Target, the heat shock protein Hsp20 from Nitrososphaerota (possibly a single domain): MTKDQKPQFKAREAEAKNWVYDLIKGDNQFVFVAEVPGPDDKIMVRLIDGILYVRGSGGFSKEVIIEGSNEMQISDFKYRNGVLTLKIN

Starting design, a 94-residue minibinder: GPELSEEEAEALVEKFVDRLEAFLDIVREYRREGEFSKSLAASLERMIEEAFARFLRELRRLAEEHGDRFSDAARELRGRYRRALRELRELAAA

Modelled complex:
């Protein structure tokens, strides 16, 4: 198990060029779109204290700081063909 | 024979096409639900560009592994990429 031995600096992961995602801020919500290895039953997401935790197959594990999301929840989850879409509000 | 390498290249192209359709479906869904935004479209365009770059790199890795250029697969990746961007931009302009 090497998940905690990876470079775990959030700034590096947020700026890393090896994970394709984006966070779209709306009026009172965020839309999160990311490439995550599946299948869909291997996808796990949690939003805790403004940090979005994303798990996928093959030990995929990423964390994203979402400023302004501390009082929000994941309200929608969709995964298709390697693309995860979340609504957070 | 090395024709298993052709199957791998074709599988990579198919996976890319499926990925593109997933991105485009997000735009279609959000437009249908009245939640579409220019920010969403810009983000998806960038993600499609990054996906294309990554799938091309993977194809090049296969090419090195098998000693093959996979020129038809590369051409297909580029064609599908251009088509997807064109569709995204048309959806975003409406």
């Amino acid at each position: 198990m090497t998940k905690d031995q990876k470079p775990q600096f959030k700034a590096r992961e947020a700026e890393a060029k090896n994970w394709v995602y984006d966070l779209i801020k709306g009026d009172n919500q965020f839309v999160f779109v990311a490439e995550v290895p599946g299948p869909d039953d291997k996808i796990m997401v949690r939003l805790i204290d403004g940090i979005l935790y994303v798990r996928g197959s093959g030990g995929f594990s990423k964390e994203v700081i979402i400023e302004g999301s501390n009082e929000m929840q994941i309200s929608d989850f969709k995964y298709r063909n390697g693309v995860l879409t979340l609504k957070i509000n | 024979g090395p024709e298993l390498s052709e199957e791998e290249a074709e599988a990579l192209v198919e996976k890319f096409v499926d990925r593109l359709e997933a991105f485009l479906d997000i735009v279609r869904e959000y437009r249908r639900e009245g939640e579409f935004s220019k920010s969403l479209a810009a983000s998806l365009e960038r993600m499609i560009e990054e996906a294309f770059a990554r799938f091309l790199r993977e194809l090049r890795r296969l090419a090195e592994e098998h000693g093959d250029r996979f020129s038809d697969a590369a051409r297909e990746l580029r064609g599908r990429y251009r088509r997807a961007l064109r569709e995204l931009r048309e959806l975003a302009a409406a």

The site consists of target strands and adjoining loops, where Val20, Ile24, Val31, Val33 and Val83 offer nonpolar surface among the charged Asp22, Glu35, Lys78, Arg80 and Lys87. Binder helix 1 lies mainly against target residues 78 to 87, helix 2 against residues 20 to 24, and both reach target Glu35. All structures and binding outcomes here are computed predictions, not assay measurements.

Trial 1 combines R19N, F23Y and E50R, and modelled binding drops. Binder Asn19 keeps only a hydrogen bond to target Glu35, where arginine had a salt bridge and broader packing. Binder Tyr23 and Arg50 add hydrogen bonds to target Glu35 and the Tyr21 backbone, respectively, which apparently do not compensate.

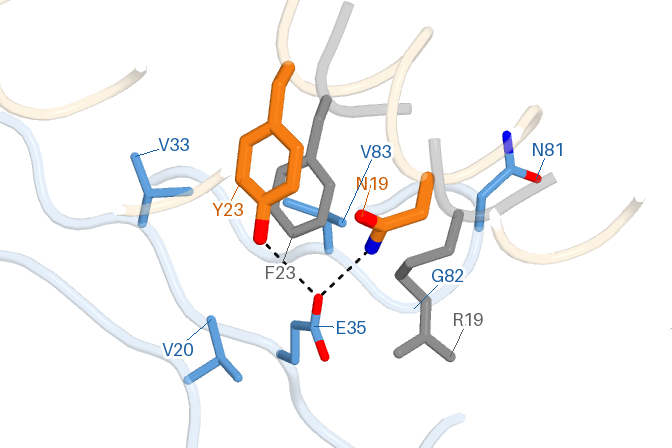
R19N and F23Y near target Glu35, Asn81 and Val83, with old side chains gray, new ones orange and target residues blue. In every panel, a dashed line is a polar contact in that particular model; the text goes by what most predictions agree on, which may be fewer bonds.

Trial 2, with L40I and M47L, probably gives a far worse binder. In the starting helix 2, Leu40 rests on target Ile24, and Met47 on target Val20, Tyr21, Val33 and Ala34. The variant cannot be placed reliably, so contacts cannot show which substitution is responsible.

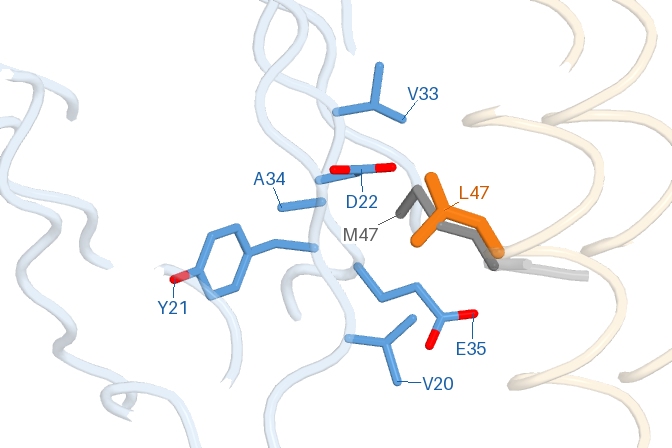
M47L near target Val20, Tyr21, Val33 and Ala34.

In trial 3, binding with A22G and R61E is predicted to improve. Binder Ala22 packed against target Val83, which glycine only grazes, while Glu61 forms a new salt bridge to target Arg12. Binder Asp25 and Tyr30 gain packing on target Arg80 and Thr85, perhaps because helix 1 settles closer. Either substitution could account for the gain, and both are carried forward.

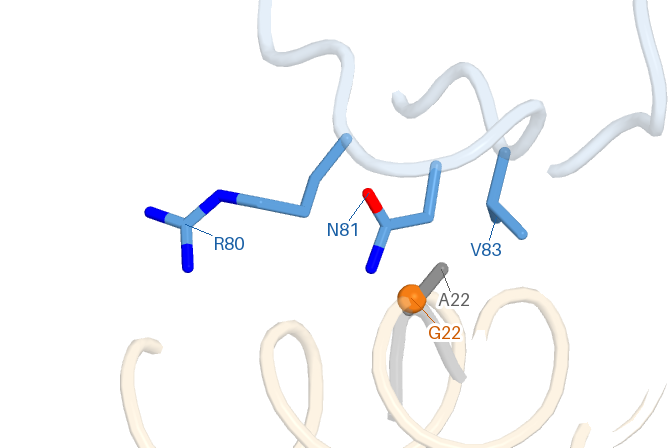
A22G near target Arg80, Asn81 and Val83, with the old binder laid onto the new pose.

Carrying R19N alone in trial 4, the binder is expected to attach far less firmly. Its Arg19 paired with target Glu35 and hydrogen-bonded to the target Asn81 backbone. The variant has no dependable bound structure, but short, neutral asparagine seems unlikely to serve both partners.

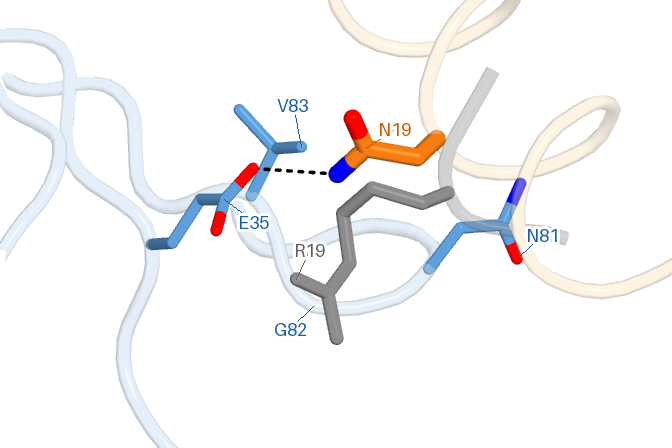
R19N near target Glu35, Asn81, Gly82 and Val83.

Trial 5 introduces L4H, F23L and L44V, and modelled binding drops sharply. Binder Leu23 still meets target Val83 but loses the ring's packing on target Glu35. Binder Val44 gives up a faint contact with target Val33, and position 4 stays off the interface. Smaller side chains may leave this patch underfilled, although binder Ile26 now reaches target Val33.

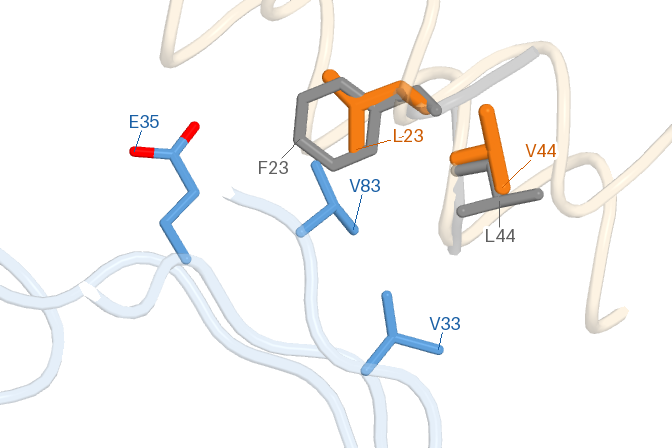
F23L and L44V near target Val33, Glu35 and Val83.

Trial 6, E58Y, is probably a neutral change. The binder's glutamate had no lasting contact, whereas tyrosine lies against target Arg12, and contacts with target Phe9 and Glu13 appear elsewhere. These additions bring no clear predicted benefit, and the substitution is not kept.

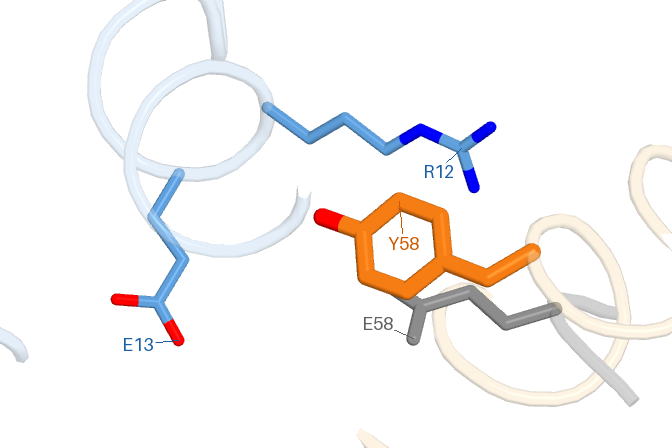
E58Y near target Arg12 and Glu13.

In trial 7, predicted binding with R19I worsens. Isoleucine still touches target Glu35 but can form neither the salt bridge nor the hydrogen bond to target Asn81. Nearby binder Asp18 and Phe23 also lose packing, suggesting that arginine helps seat this stretch of helix 1.

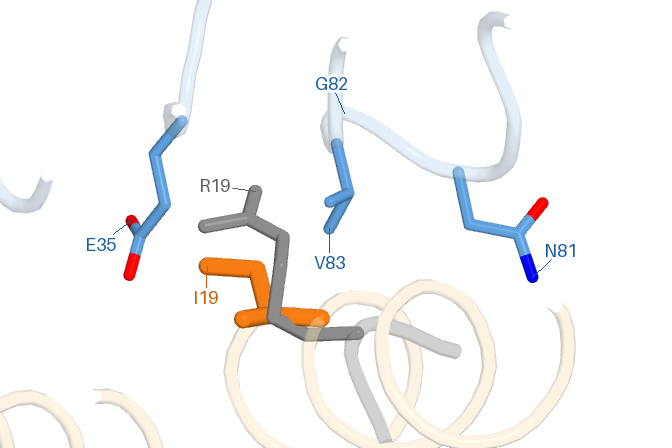
R19I near target Glu35, Asn81 and Gly82.

With F23M and E33D in trial 8, the binder is expected to attach far less firmly. Binder Met23 meets target Glu35 and Val83 as phenylalanine did, Asp33 loses a marginal contact with target Lys78, and binder Asp25 stops packing on target Arg80. These modest changes do not explain so large a loss, though the ring's rigidity may matter.

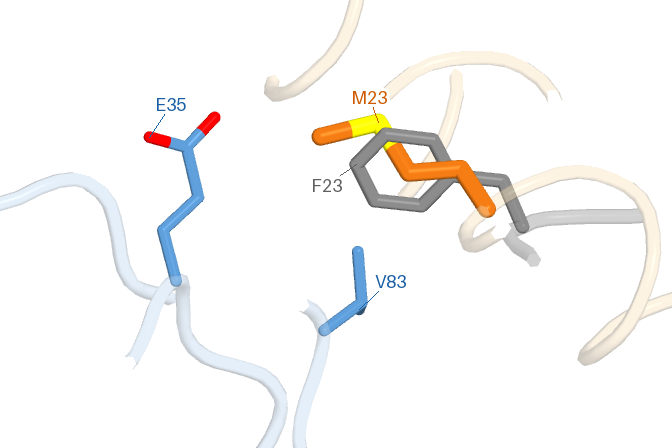
F23M near target Glu35 and Val83.

Trial 9 combines R19N, M47Y and L62H, and modelled binding falls steeply, leaving no trustworthy placement. R19N was already very damaging alone. Tyrosine might also crowd the target Val20 and Val33 patch that binder Met47 covered, while binder Leu62 had no stable target contact to lose.

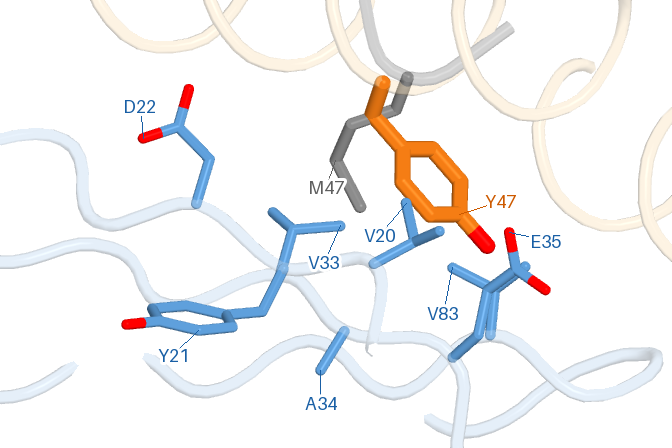
M47Y near target Val20, Tyr21 and Val33, with the variant laid onto the earlier design's pose.

Trial 10, R19H, probably yields a far worse binder. Histidine hydrogen-bonds to target Glu35 and the Asn81 backbone, but the salt bridge disappears, as does the packing of binder Phe23 on that glutamate. Hydrogen bonding evidently does not replace arginine's charge and reach.

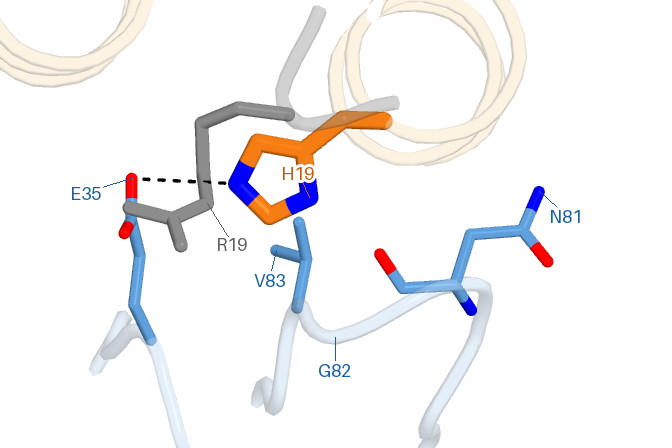
R19H near target Glu35, Asn81 and Val83.

In trial 11, computed binding with E29L, E33H and R57T worsens greatly. Binder Leu29 retains packing on target Lys78 but forfeits a salt bridge to target Arg80. The other substitutions remove glancing contacts with target Lys78 and Asn18, and the binder shifts position. Losing an acid opposite this basic patch is a plausible, though not isolated, cause.

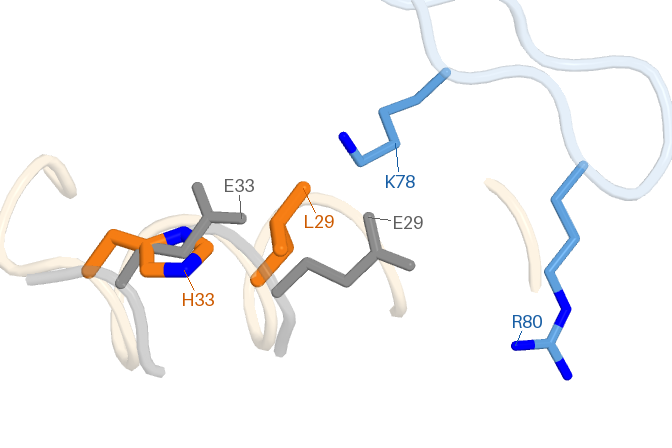
E29L and E33H near target Lys78 and Arg80.

Carrying R46N in trial 12, the binder is predicted to attach less firmly. Its Arg46, on helix 2, formed a salt bridge with target Asp22, while the shorter, uncharged asparagine finds no regular partner. The missing charge pair likely explains the decline.

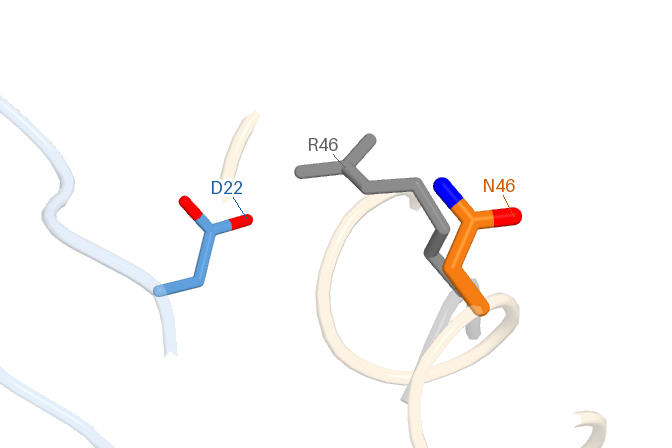
R46N near target Asp22.

Trial 13 introduces I26P, and modelled binding rises. Binder Ile26 lay against target Val83, whereas proline contacts target Lys78 and Thr85. Binder Phe23 now reaches target Val33, and binder Tyr30 trades packing on target Val31 for a hydrogen bond to target Asp76. Proline usually disrupts helices, but here it may reseat helix 1 favorably. This becomes the best design so far.

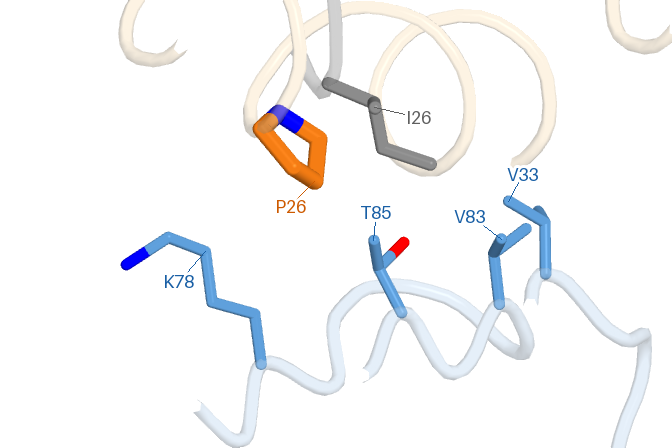
I26P near target Val33, Lys78, Val83 and Thr85.

Trial 14, with E29D, M47L, A51S and H66N, probably gives a better binder. Binder Ser51 hydrogen-bonds to target Glu35, which alanine only brushed. Binder Leu47 keeps methionine's partners and adds target Asp22, Asp29 preserves a salt bridge to target Lys78, and position 66 remains out of contact. All four are carried forward, with no single one proven responsible. M47L also appeared in trial 2, so that loss may reflect L40I or the different background.

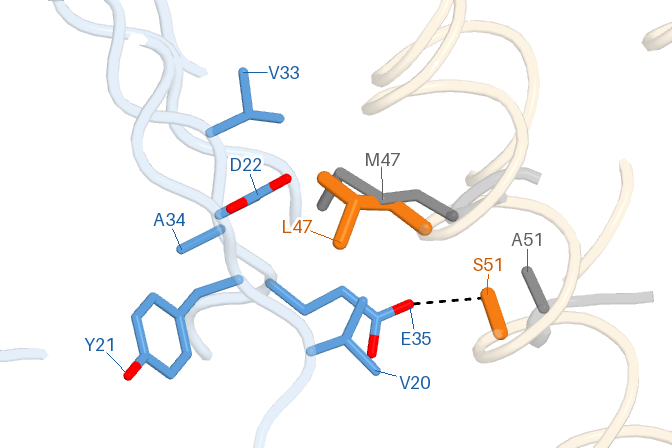
M47L and A51S near target Val20, Asp22, Val33 and Glu35.

In trial 15, predicted binding with S39A holds. Serine and alanine at this binder position both merely skim target Ile24, so the hydroxyl appears to contribute little. The best design so far retains serine.

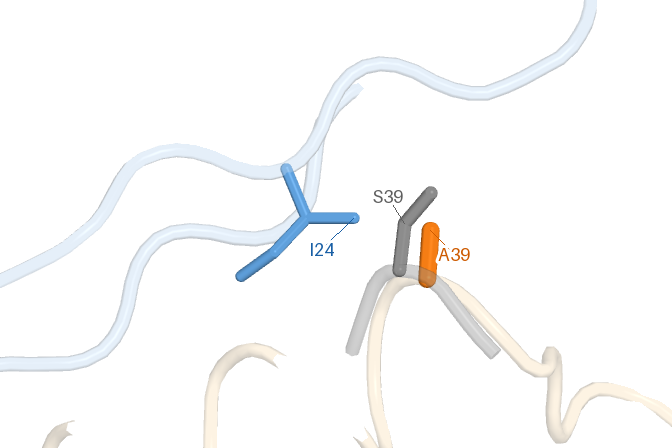
S39A near target Ile24.

With P26I, E33R and R54K in trial 16, the binder is expected to attach more firmly. Binder Glu33 hardly reached target Lys87, whereas arginine forms a salt bridge with target Asp76 despite lying near that lysine's like charge. Binder Lys54 maintains the bridge to target Glu35. The restored Ile26 exchanges target Lys78 and Thr85 for Val33, and binder Tyr30 regains target Val31 while losing target Asp76 and Lys78. The new charge pair may help, but its effect is not isolated. All three substitutions are kept.

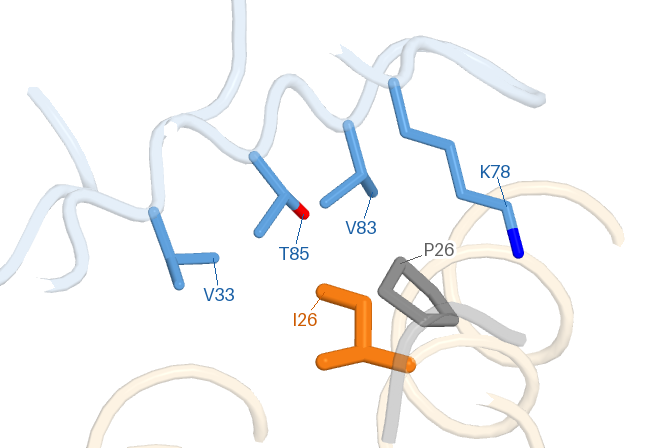
P26I near target Val33, Lys78, Val83 and Thr85.

Trial 17 combines D18L, R33I, L47W and S51E, and modelled binding drops heavily, with no credible bound arrangement. The replaced residues contacted, respectively, target Asn81, Asp76, the patch around Val20, and Glu35. Possible causes include the lost salt bridge, tryptophan's bulk and repulsion between binder Glu51 and target Glu35.

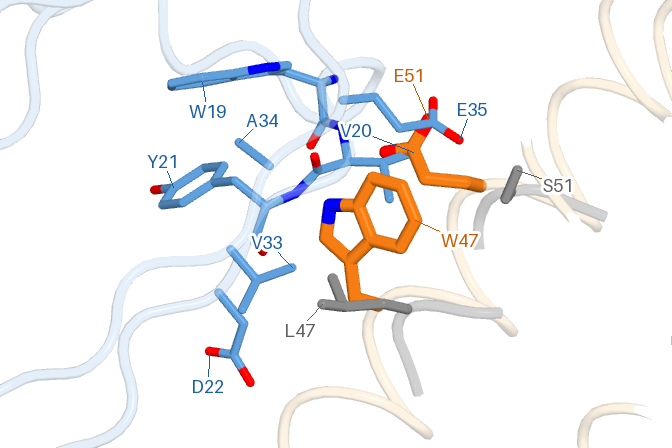
L47W and S51E near target Val20, Tyr21, Val33 and Glu35, with the variant laid onto the earlier design's pose.

The overall best design comes from trial 16 and differs from the start by A22G, E29D, E33R, M47L, A51S, R54K, R61E and H66N. It is predicted to bind far better than the starting design, through a confidently modelled interface.

Final design: GPELSEEEAEALVEKFVDRLEGFLDIVRDYRRRGEFSKSLAASLERLIEESFAKFLRELRELAEENGDRFSDAARELRGRYRRALRELRELAAA

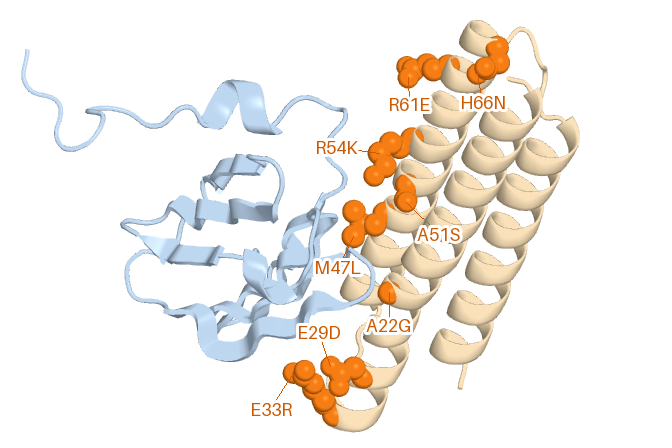
The final complex, with the target pale blue, the binder pale orange and side chains that differ from the start as orange spheres.

For this target, the predictions favor close nonpolar packing surrounded by complementary charges. The clearest preferences are binder Arg19, which links target Glu35 and the Asn81 backbone, and binder Arg46, opposite target Asp22. Combined substitutions also support a small hydrogen-bond donor at binder position 51 and a base at 54 facing target Glu35, an acid at 29 facing target Lys78, and arginine at 33 facing target Asp76. Binder Asp25 and Glu35, never varied, pair with target Arg80 and Lys87. The target's valines and Ile24 are covered by the binder's aromatic Phe23 and Tyr30 and its aliphatic Ile26, Leu40 and Leu47.

The predictions disfavor shorter, neutral replacements for binder Arg19 or Arg46. Less certainly, because these changes came in combination, they argue against removing the ring at binder position 23 or the acid at 29, and against placing a large aromatic at 47 or an acid at 51.